Researcher: The target is a helix-turn-helix DNA binding domain protein: MATTDDKTATLKPEDCELGSTVWDTRRDVPGVVMGHVGGRVQLRAVAGGKEWDASSLRRLTGREELSLHLAARNDASRSGL

The starting nanobody, numbered sequentially along its chain, is: QVQLVESGGGLVQPGGSLRLSCAASGFTVSNAYMTWVRQAPGKGPEWIADITRKEAWNRDDSTKGRFTISRDNAKNTLYLQMTSLKPEDTALYYCTALDLGASGYEPFRFYRGPGTQVTVSS

The two are predicted to dock like this:
Amino acid sequence: MATTDDKTATLKPEDCELGSTVWDTRRDVPGVVMGHVGGRVQLRAVAGGKEWDASSLRRLTGREELSLHLAARNDASRSGL
Amino acid sequence: QVQLVESGGGLVQPGGSLRLSCAASGFTVSNAYMTWVRQAPGKGPEWIADITRKEAWNRDDSTKGRFTISRDNAKNTLYLQMTSLKPEDTALYYCTALDLGASGYEPFRFYRGPGTQVTVSS
């Protein structure tokens, strides 16, 4: 039985919505869903760059989503937009 | 106070090697997702390689097999070992971090360094 609620349960590649942020559990990193190729999800780091293929995925928890959103906002503010 | 400070850049001939360092203070590199990024004049940023709590990989095909990301947790430092350098590798190289924290309840934080220039020229 999974030790997590529905927000942290394993996420099937076909259920990964474009533009959403998911957690790559193999690499232990969040990424933005950019596409689907060959049954794999293409992720891009929140900061940008080329995509990588991922197939071991989970949803972010509410805390992780908020924390990542705030971190991204704070980074943009520090960069002097 | 958090800092990332890159060093080890400079002028090098084609075919040469360099090791770049990214010294971190104010957070622990082993609890972070870290990357090396380069930017040449007139180009957008290129993500070269990534290292997480669990593994490392290369994102850029043109440097794969030539550039290797690593870290030394005791020195709290990230490295990029560069070999077989080409003029096309000329760029400002900088490190980035997403600090994930040790406990899972700490807020995430983004950091980036000012970069170190690598110039590959005859």
């Amino acid at each position: 039985m999974a030790t997590t609620d529905d927000k942290t349960a394993t996420l099937k590649p076909e259920d990964c919505e474009l533009g959403s942020t998911v957690w790559d559990t193999r690499r232990d990193v969040p990424g933005v869903v950019m596409g689907h190729v060959g049954g794999r999800v293409q992720l891009r780091a929140v900061a940008g760059g080329k995509e990588w293929d991922a197939s071991s995925l989970r949803r972010l928890t509410g805390r992780e989503e908020l924390s990542l959103h705030l971190a991204a906002r704070n980074d943009a503010s520090r960069s002097g937009l | 106070q958090v800092q990332l400070v890159e060093s080890g850049g400079g002028l090098v001939q084609p075919g040469g090697s360099l090791r770049l360092s990214c010294a971190a203070s104010g957070f622990t590199v082993s609890n972070a997702y870290m990357t090396w990024v380069r930017q040449a004049p007139g180009k957008g940023p290129e993500w070269i390689a990534d290292i997480t709590r669990k593994e490392a990989w290369n994102r850029d095909d043109s440097t794969k097999g030539r550039f290797t990301i690593s870290r030394d947790n005791a020195k709290n430092t990230l490295y990029l070992q560069m070999t077989s350098l080409k003029p096309e590798d000329t760029a400002l190289y900088y490190c980035t971090a997403l600090d994930l924290g040790a406990s899972g309840y700490e807020p995430f934080r983004f950091y980036r360094g000012p970069g170190t220039q690598v110039t590959v020229s005859s």

Every structure and binding outcome here comes from prediction, not measurement.

What does the binder swap F108L do in the first trial?

Modeller: It ranks far lower than the starting design, which remains the reference. F108, in CDR3, rests against target W23, E64, S67 and L68, and its backbone hydrogen-bonds to S67. With leucine, the binder cannot be placed reliably. Leucine is still hydrophobic, so this site probably needs the broad face of an aromatic ring.

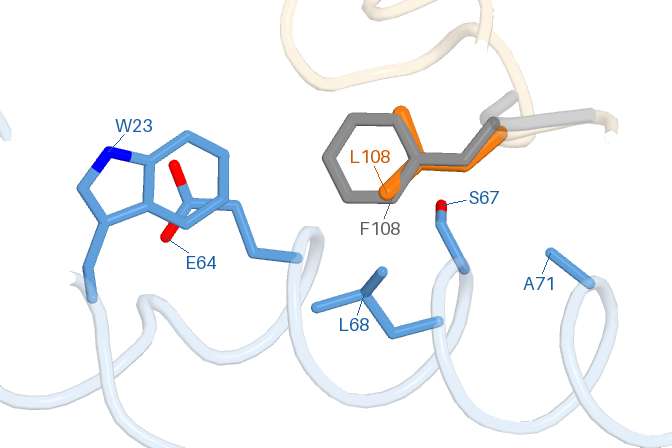
F108L is shown with the old side chain in gray, the new one in orange, and target W23, E64, S67, L68 and A71 in blue. These views use one predicted model apiece and draw its polar contacts as dashes; the description keeps to bonds found in a majority of the models.

Researcher: What about F108H+F110M?

Modeller: The pair is predicted to be strongly deleterious, with no dependable binding mode. Histidine keeps a ring at 108, but a smaller, more polar one. Methionine replaces the ring that covers target V46, L68, A71, A72 and D75. Either loss could be responsible.

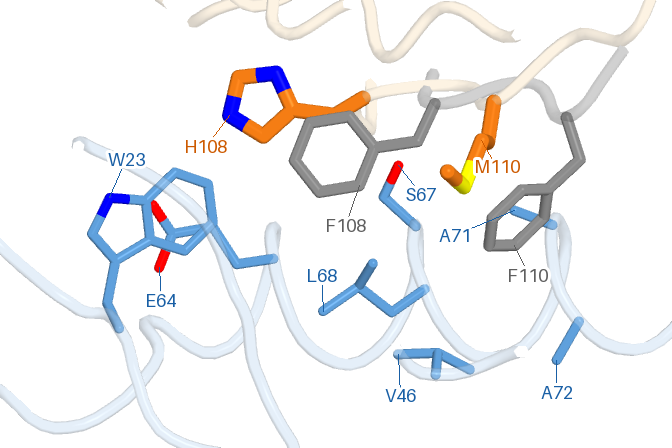
F108H+F110M is shown with target W23, V46, S67, L68 and A71.

Researcher: How does L100F+Y105E fare?

Modeller: It comes out ahead and becomes the reference. In CDR3, L100 contacts target W23, while F100 also reaches P30. Y105 lies against target R63, which E105 only grazes. Binder R53 also gains packing against target D28. A ring suits tryptophan and proline surfaces, making F100 a plausible contributor, but the swaps are not separated.

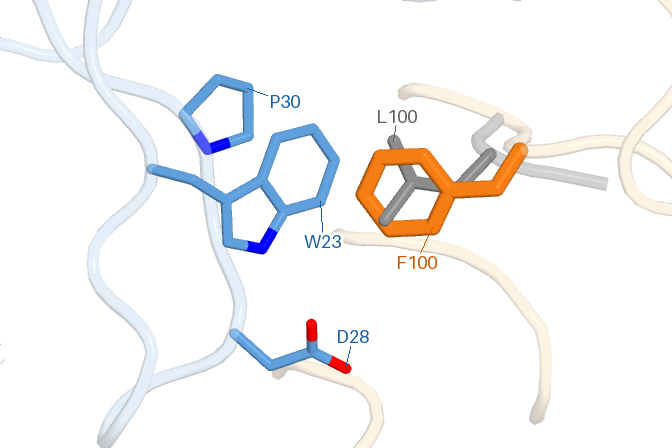
L100F is shown with target W23, D28 and P30.

Researcher: And E55D+F108L on that new reference?

Modeller: It underperforms badly in silico, and its placement is uncertain. Aspartate shortens the CDR2 side chain that forms a salt bridge with target R27. F108L was already very costly alone, so this says little about D55.

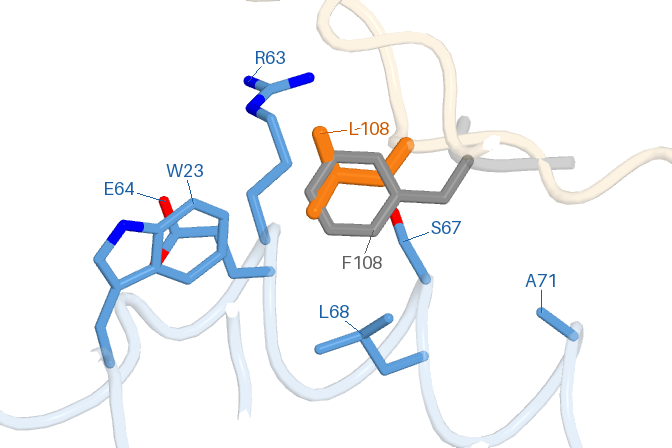
F108L is shown with target W23, R63, E64, S67 and L68.

Researcher: What happens with E55M+R109A?

Modeller: It ranks higher, and both swaps are carried forward. M55 gives up the salt bridge to target R27 and lies along R26 and R27 instead, perhaps favoring their hydrocarbon stems. Binder R109 has no persistent contact, while A109 brushes target A71. The backbone of binder E105 gains a hydrogen bond to target R63, although binder Y33 and T52 lose some packing. Either swap could supply the benefit.

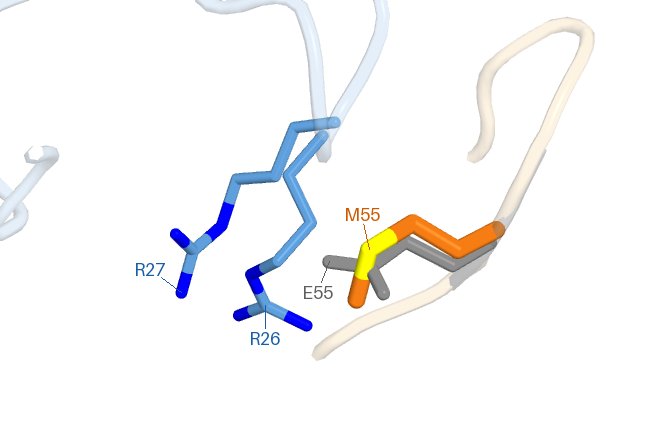
E55M is shown with target R26 and R27.

Researcher: What does M55E+S103G give?

Modeller: It is inferior by the score. Glutamate recovers the salt bridge with target R27 but loses R26. Binder position 103 makes no lasting contact as serine or glycine. That suggests methionine suits position 55 better, though glycine could also loosen CDR3.

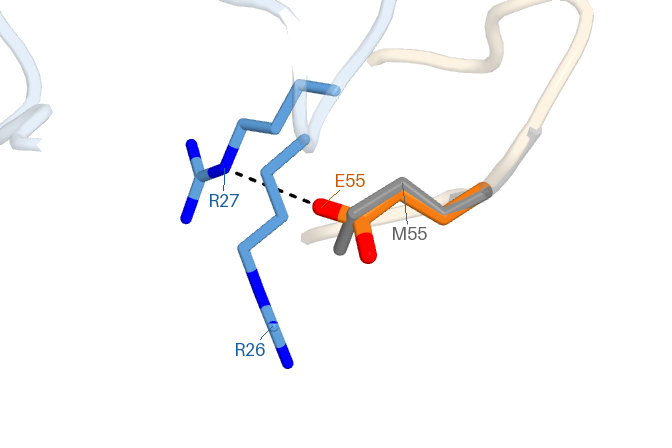
M55E is shown with target R26 and R27.

Researcher: And reversing a charge with E105K?

Modeller: That is predicted to be neutral, so the reference keeps E105. The backbone hydrogen bond to target R63 gives way to a glancing contact. Since opposite charges fare alike, attraction to that arginine seems to matter little.

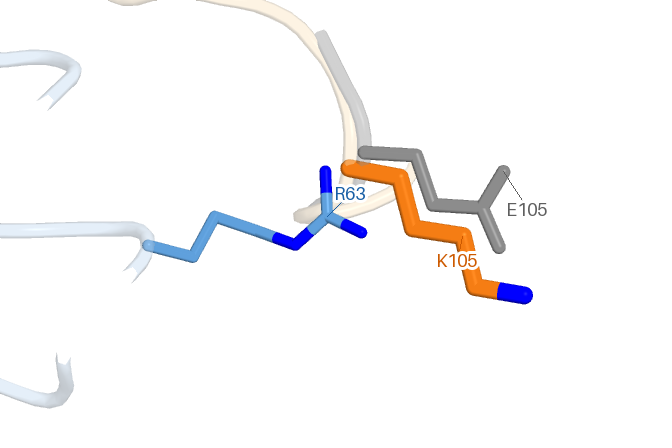
E105K is shown with target R63.

Researcher: How does R59Y compare?

Modeller: It outperforms the reference in silico and is kept. In CDR2, R59 hydrogen-bonds to the backbone of target G48 and K50, whereas Y59 leans against K50. Binder D50 gains a salt bridge with target R27, and binder Y33 and T52 regain packing with target A45 and V29, while some contacts with target A47 and D28 disappear. A neutral ring may suit the lysine's long side chain better than another positive charge does.

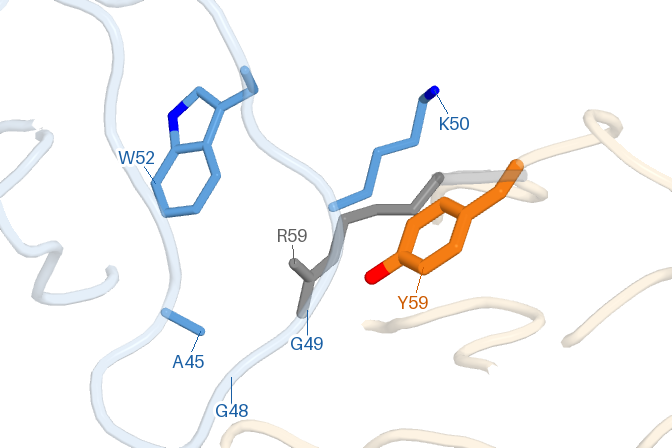
R59Y is shown with target A45, G48, G49, K50 and W52.

Researcher: What comes of Y33N+P107D?

Modeller: It comes out far behind, without a trustworthy placement. Y33, in CDR1, covers target V29 and A45, a nonpolar patch that a small amide would probably fill poorly. P107 only skims target S67, but replacing it may alter the shape of CDR3. The two effects cannot be told apart here.

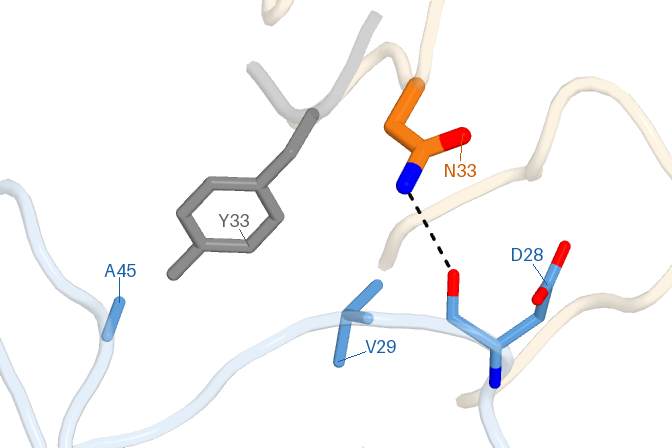
Y33N is shown with target D28, V29 and A45.

Researcher: What about P107G alone?

Modeller: It is predicted to be strongly deleterious. Both residues make only faint contact with target S67, so the local contacts do not explain it. Farther away, binder M55 loses target R26, and binder W57 and Y59 lose target K50. Proline may hold CDR3 in a shape that seats the whole binder, which flexible glycine would do less well.

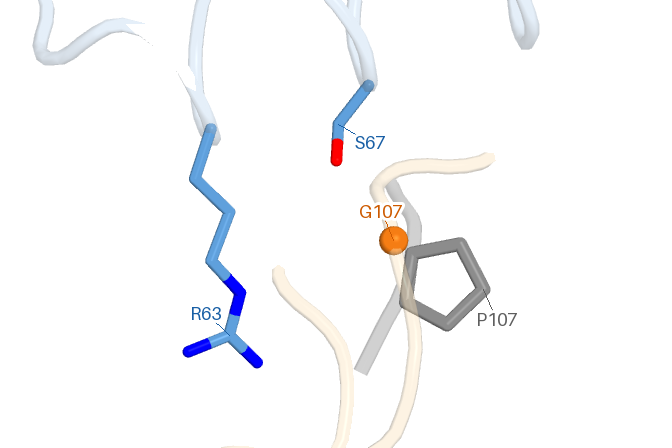
P107G is shown with target R63 and S67.

Researcher: Where does Y33W+F100V land?

Modeller: It ranks much lower. W33 keeps target V29 and A45 and adds P30 and W52. V100, however, loses target P30 and scarcely reaches W23, as might be expected of a short, branched side chain. Binder T52 and W57 also lose packing against target R27 and K50, respectively.

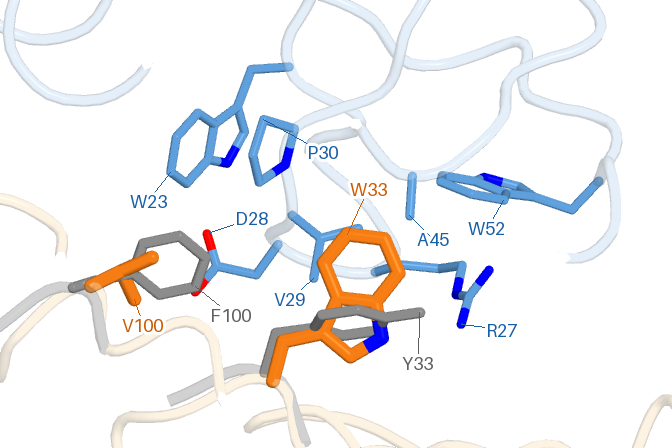
Y33W+F100V is shown with target W23, V29, P30, A45 and W52.

Researcher: And Y33W by itself?

Modeller: It underperforms in silico, though less severely than the pair. W33 makes the same added contacts, but binder W57 and D61 lose their interactions with target K50, and binder L98 loses target L68. The larger ring may displace the rest of the interface. Comparing these trials suggests that F100V has its own cost, at least alongside W33.

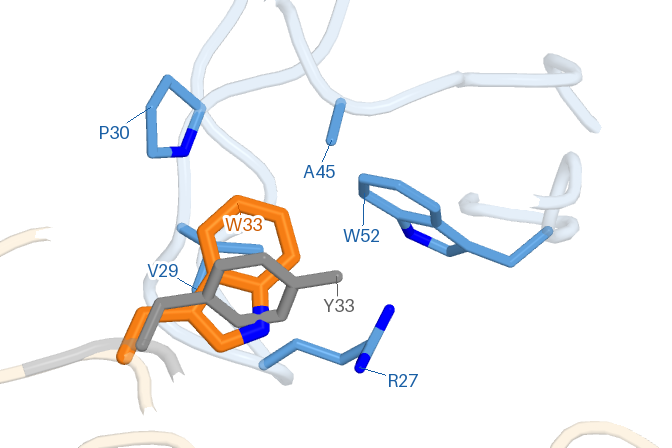
Y33W is shown with target R27, V29, P30, A45 and W52.

Researcher: How does E105Q+P107T do?

Modeller: It comes out behind. Q105 retains the backbone hydrogen bond to target R63, and T107 stays at the fringe of target S67. Elsewhere, packing is gained with target D28 and R63, but binder D50 loses its salt bridge to target R27, and binder W57 and Y59 come off target K50. The resemblance to P107G points tentatively to the missing proline.

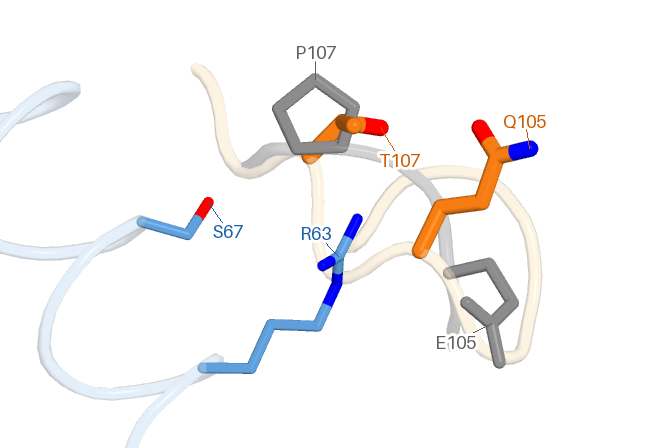
E105Q+P107T is shown with target R63 and S67.

Researcher: What is the result for M55E+E105S?

Modeller: By the score, it is far inferior. Where M55 lies along target R26 and R27, E55 now holds no stable contact, not even its earlier salt bridge. S105 only grazes target R63. Binder W57 loses target K50 and W52, and binder Y59 trades packing against K50 for a backbone hydrogen bond. A loosened CDR2 may explain the drop, but neither swap is isolated.

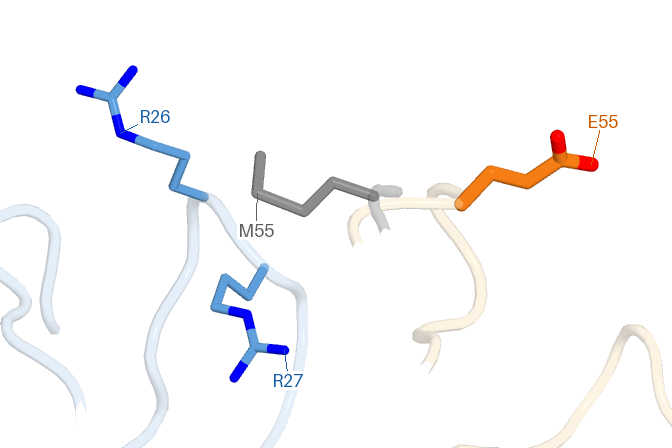
M55E is shown beside target R26 and R27.

Researcher: And M55W+F108K?

Modeller: It ranks far lower, and no reliable complex emerges. Lysine puts a charge where the F108 ring meets target W23 and L68, a likely mismatch given the other swaps there. The effect of tryptophan beside target R26 and R27 cannot be judged separately.

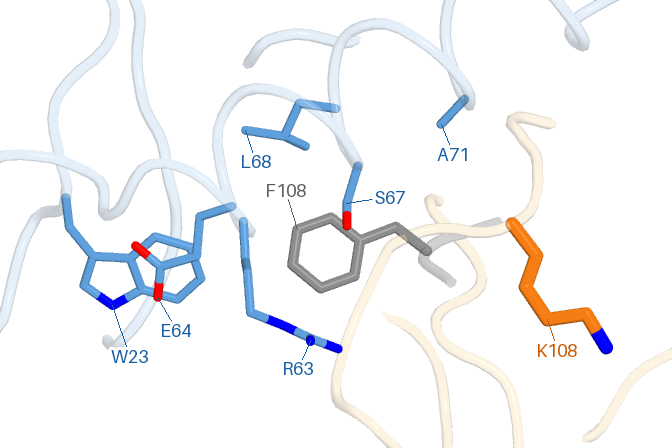
F108K is shown with target W23, R63, E64, S67 and L68.

Researcher: What does L98Y+F110I do?

Modeller: It underperforms by a wide margin in silico. Y98 leaves target L68 for P30, V46 and A47, hydrogen-bonding to the backbone of the latter two. I110 retains target A47, A71 and D75, but loses V46, A72 and the backbone hydrogen bond to R78. Binder F100 gains target V29, while binder W57 and D61 lose contacts. The new hydrogen bonds apparently do not make up for the losses, though either swap may be at fault.

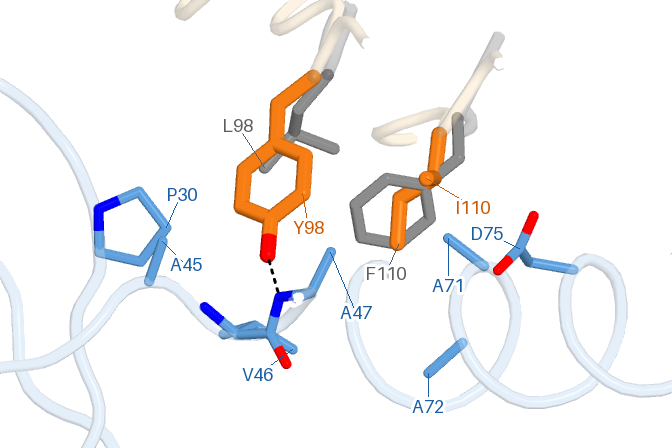
L98Y+F110I is shown with target P30, V46, A47, A71, A72 and D75.

Researcher: How about M34T+M55E?

Modeller: That comes out far behind in the prediction. Binder position 34 has no sustained target contact before or after, and E55 again lets go of target R26 and R27. This fits the other returns to glutamate, although T34 could also disturb the support beneath CDR1.

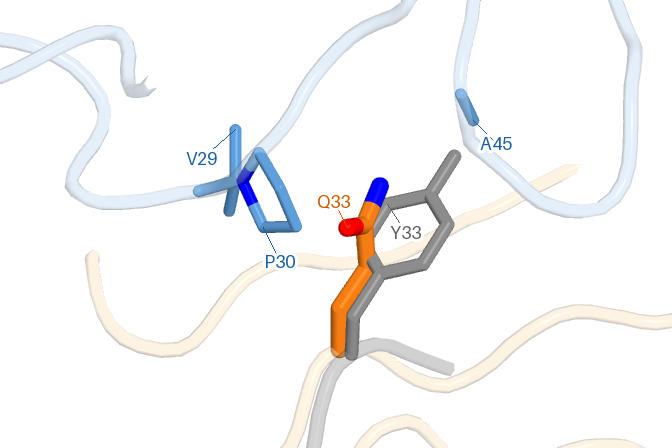
Y33Q is shown with target V29, P30 and A45.

Researcher: Taking Y33Q+E105P, which comes just before M34T+M55E, how do those two trials compare?

Modeller: Y33Q+E105P also ranks far lower than the same reference, and its placement is unreliable. Glutamine removes the ring over target V29 and A45, while proline constrains the backbone that hydrogen-bonds to target R63. Either could matter. M34T+M55E still yields a modelled complex, but without the contacts of M55. Neither pair is kept.

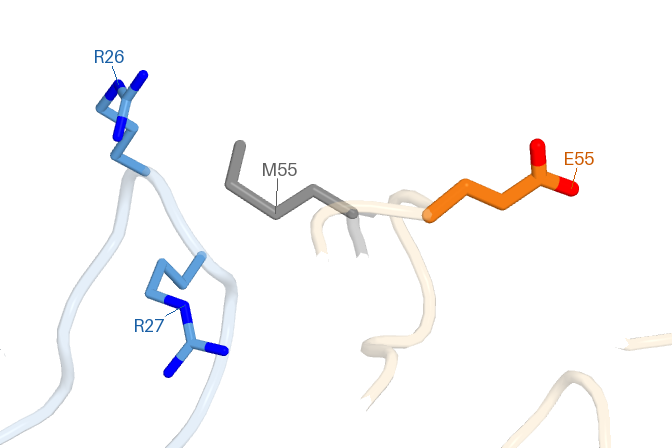
M55E is shown next to target R26 and R27.

Researcher: Which design is best overall?

Modeller: The one carrying E55M+R59Y+L100F+Y105E+R109A, which ranks far higher than the start and has a confidently predicted interface: QVQLVESGGGLVQPGGSLRLSCAASGFTVSNAYMTWVRQAPGKGPEWIADITRKMAWNYDDSTKGRFTISRDNAKNTLYLQMTSLKPEDTALYYCTALDFGASGEEPFAFYRGPGTQVTVSS

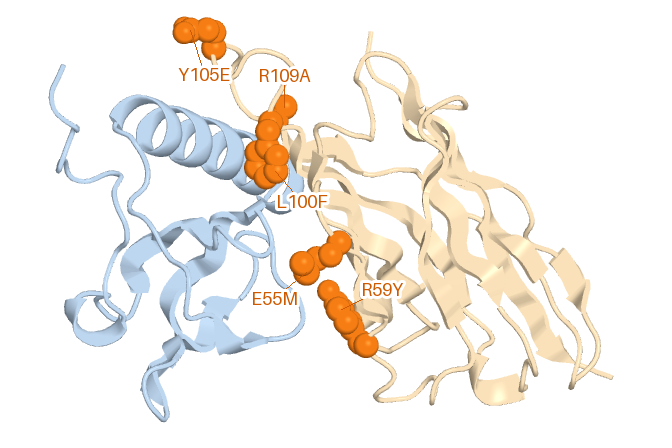
The whole final complex is shown with the target in pale blue, the binder in pale orange, and side chains that differ from the start as orange spheres.

Researcher: What does this target want from a binder?

Modeller: The predictions favor aromatic rings in CDR3: F108 against target W23 and the helix around S67 and L68, F110 spanning target V46 and A47 to A71, A72 and D75, and F100 over target W23 and P30. The evidence is most direct for F108. They also favor keeping P107, probably for loop shape, and tyrosine at 33 over target V29 and A45.

In CDR2, they favor uncharged side chains lying along the target's basic residues: Y59 at target K50 and, less certainly because it never changes alone, M55 at target R26 and R27. Salt bridges remain nearby, from binder D50, R53 and D61 to target R27, D28 and K50, respectively. Binder position 105 tolerates either charge.

The predictions argue against shrinking the CDR3 rings or making them polar, removing the proline, restoring glutamate at 55, and adding bulk that gains local contacts at the expense of others.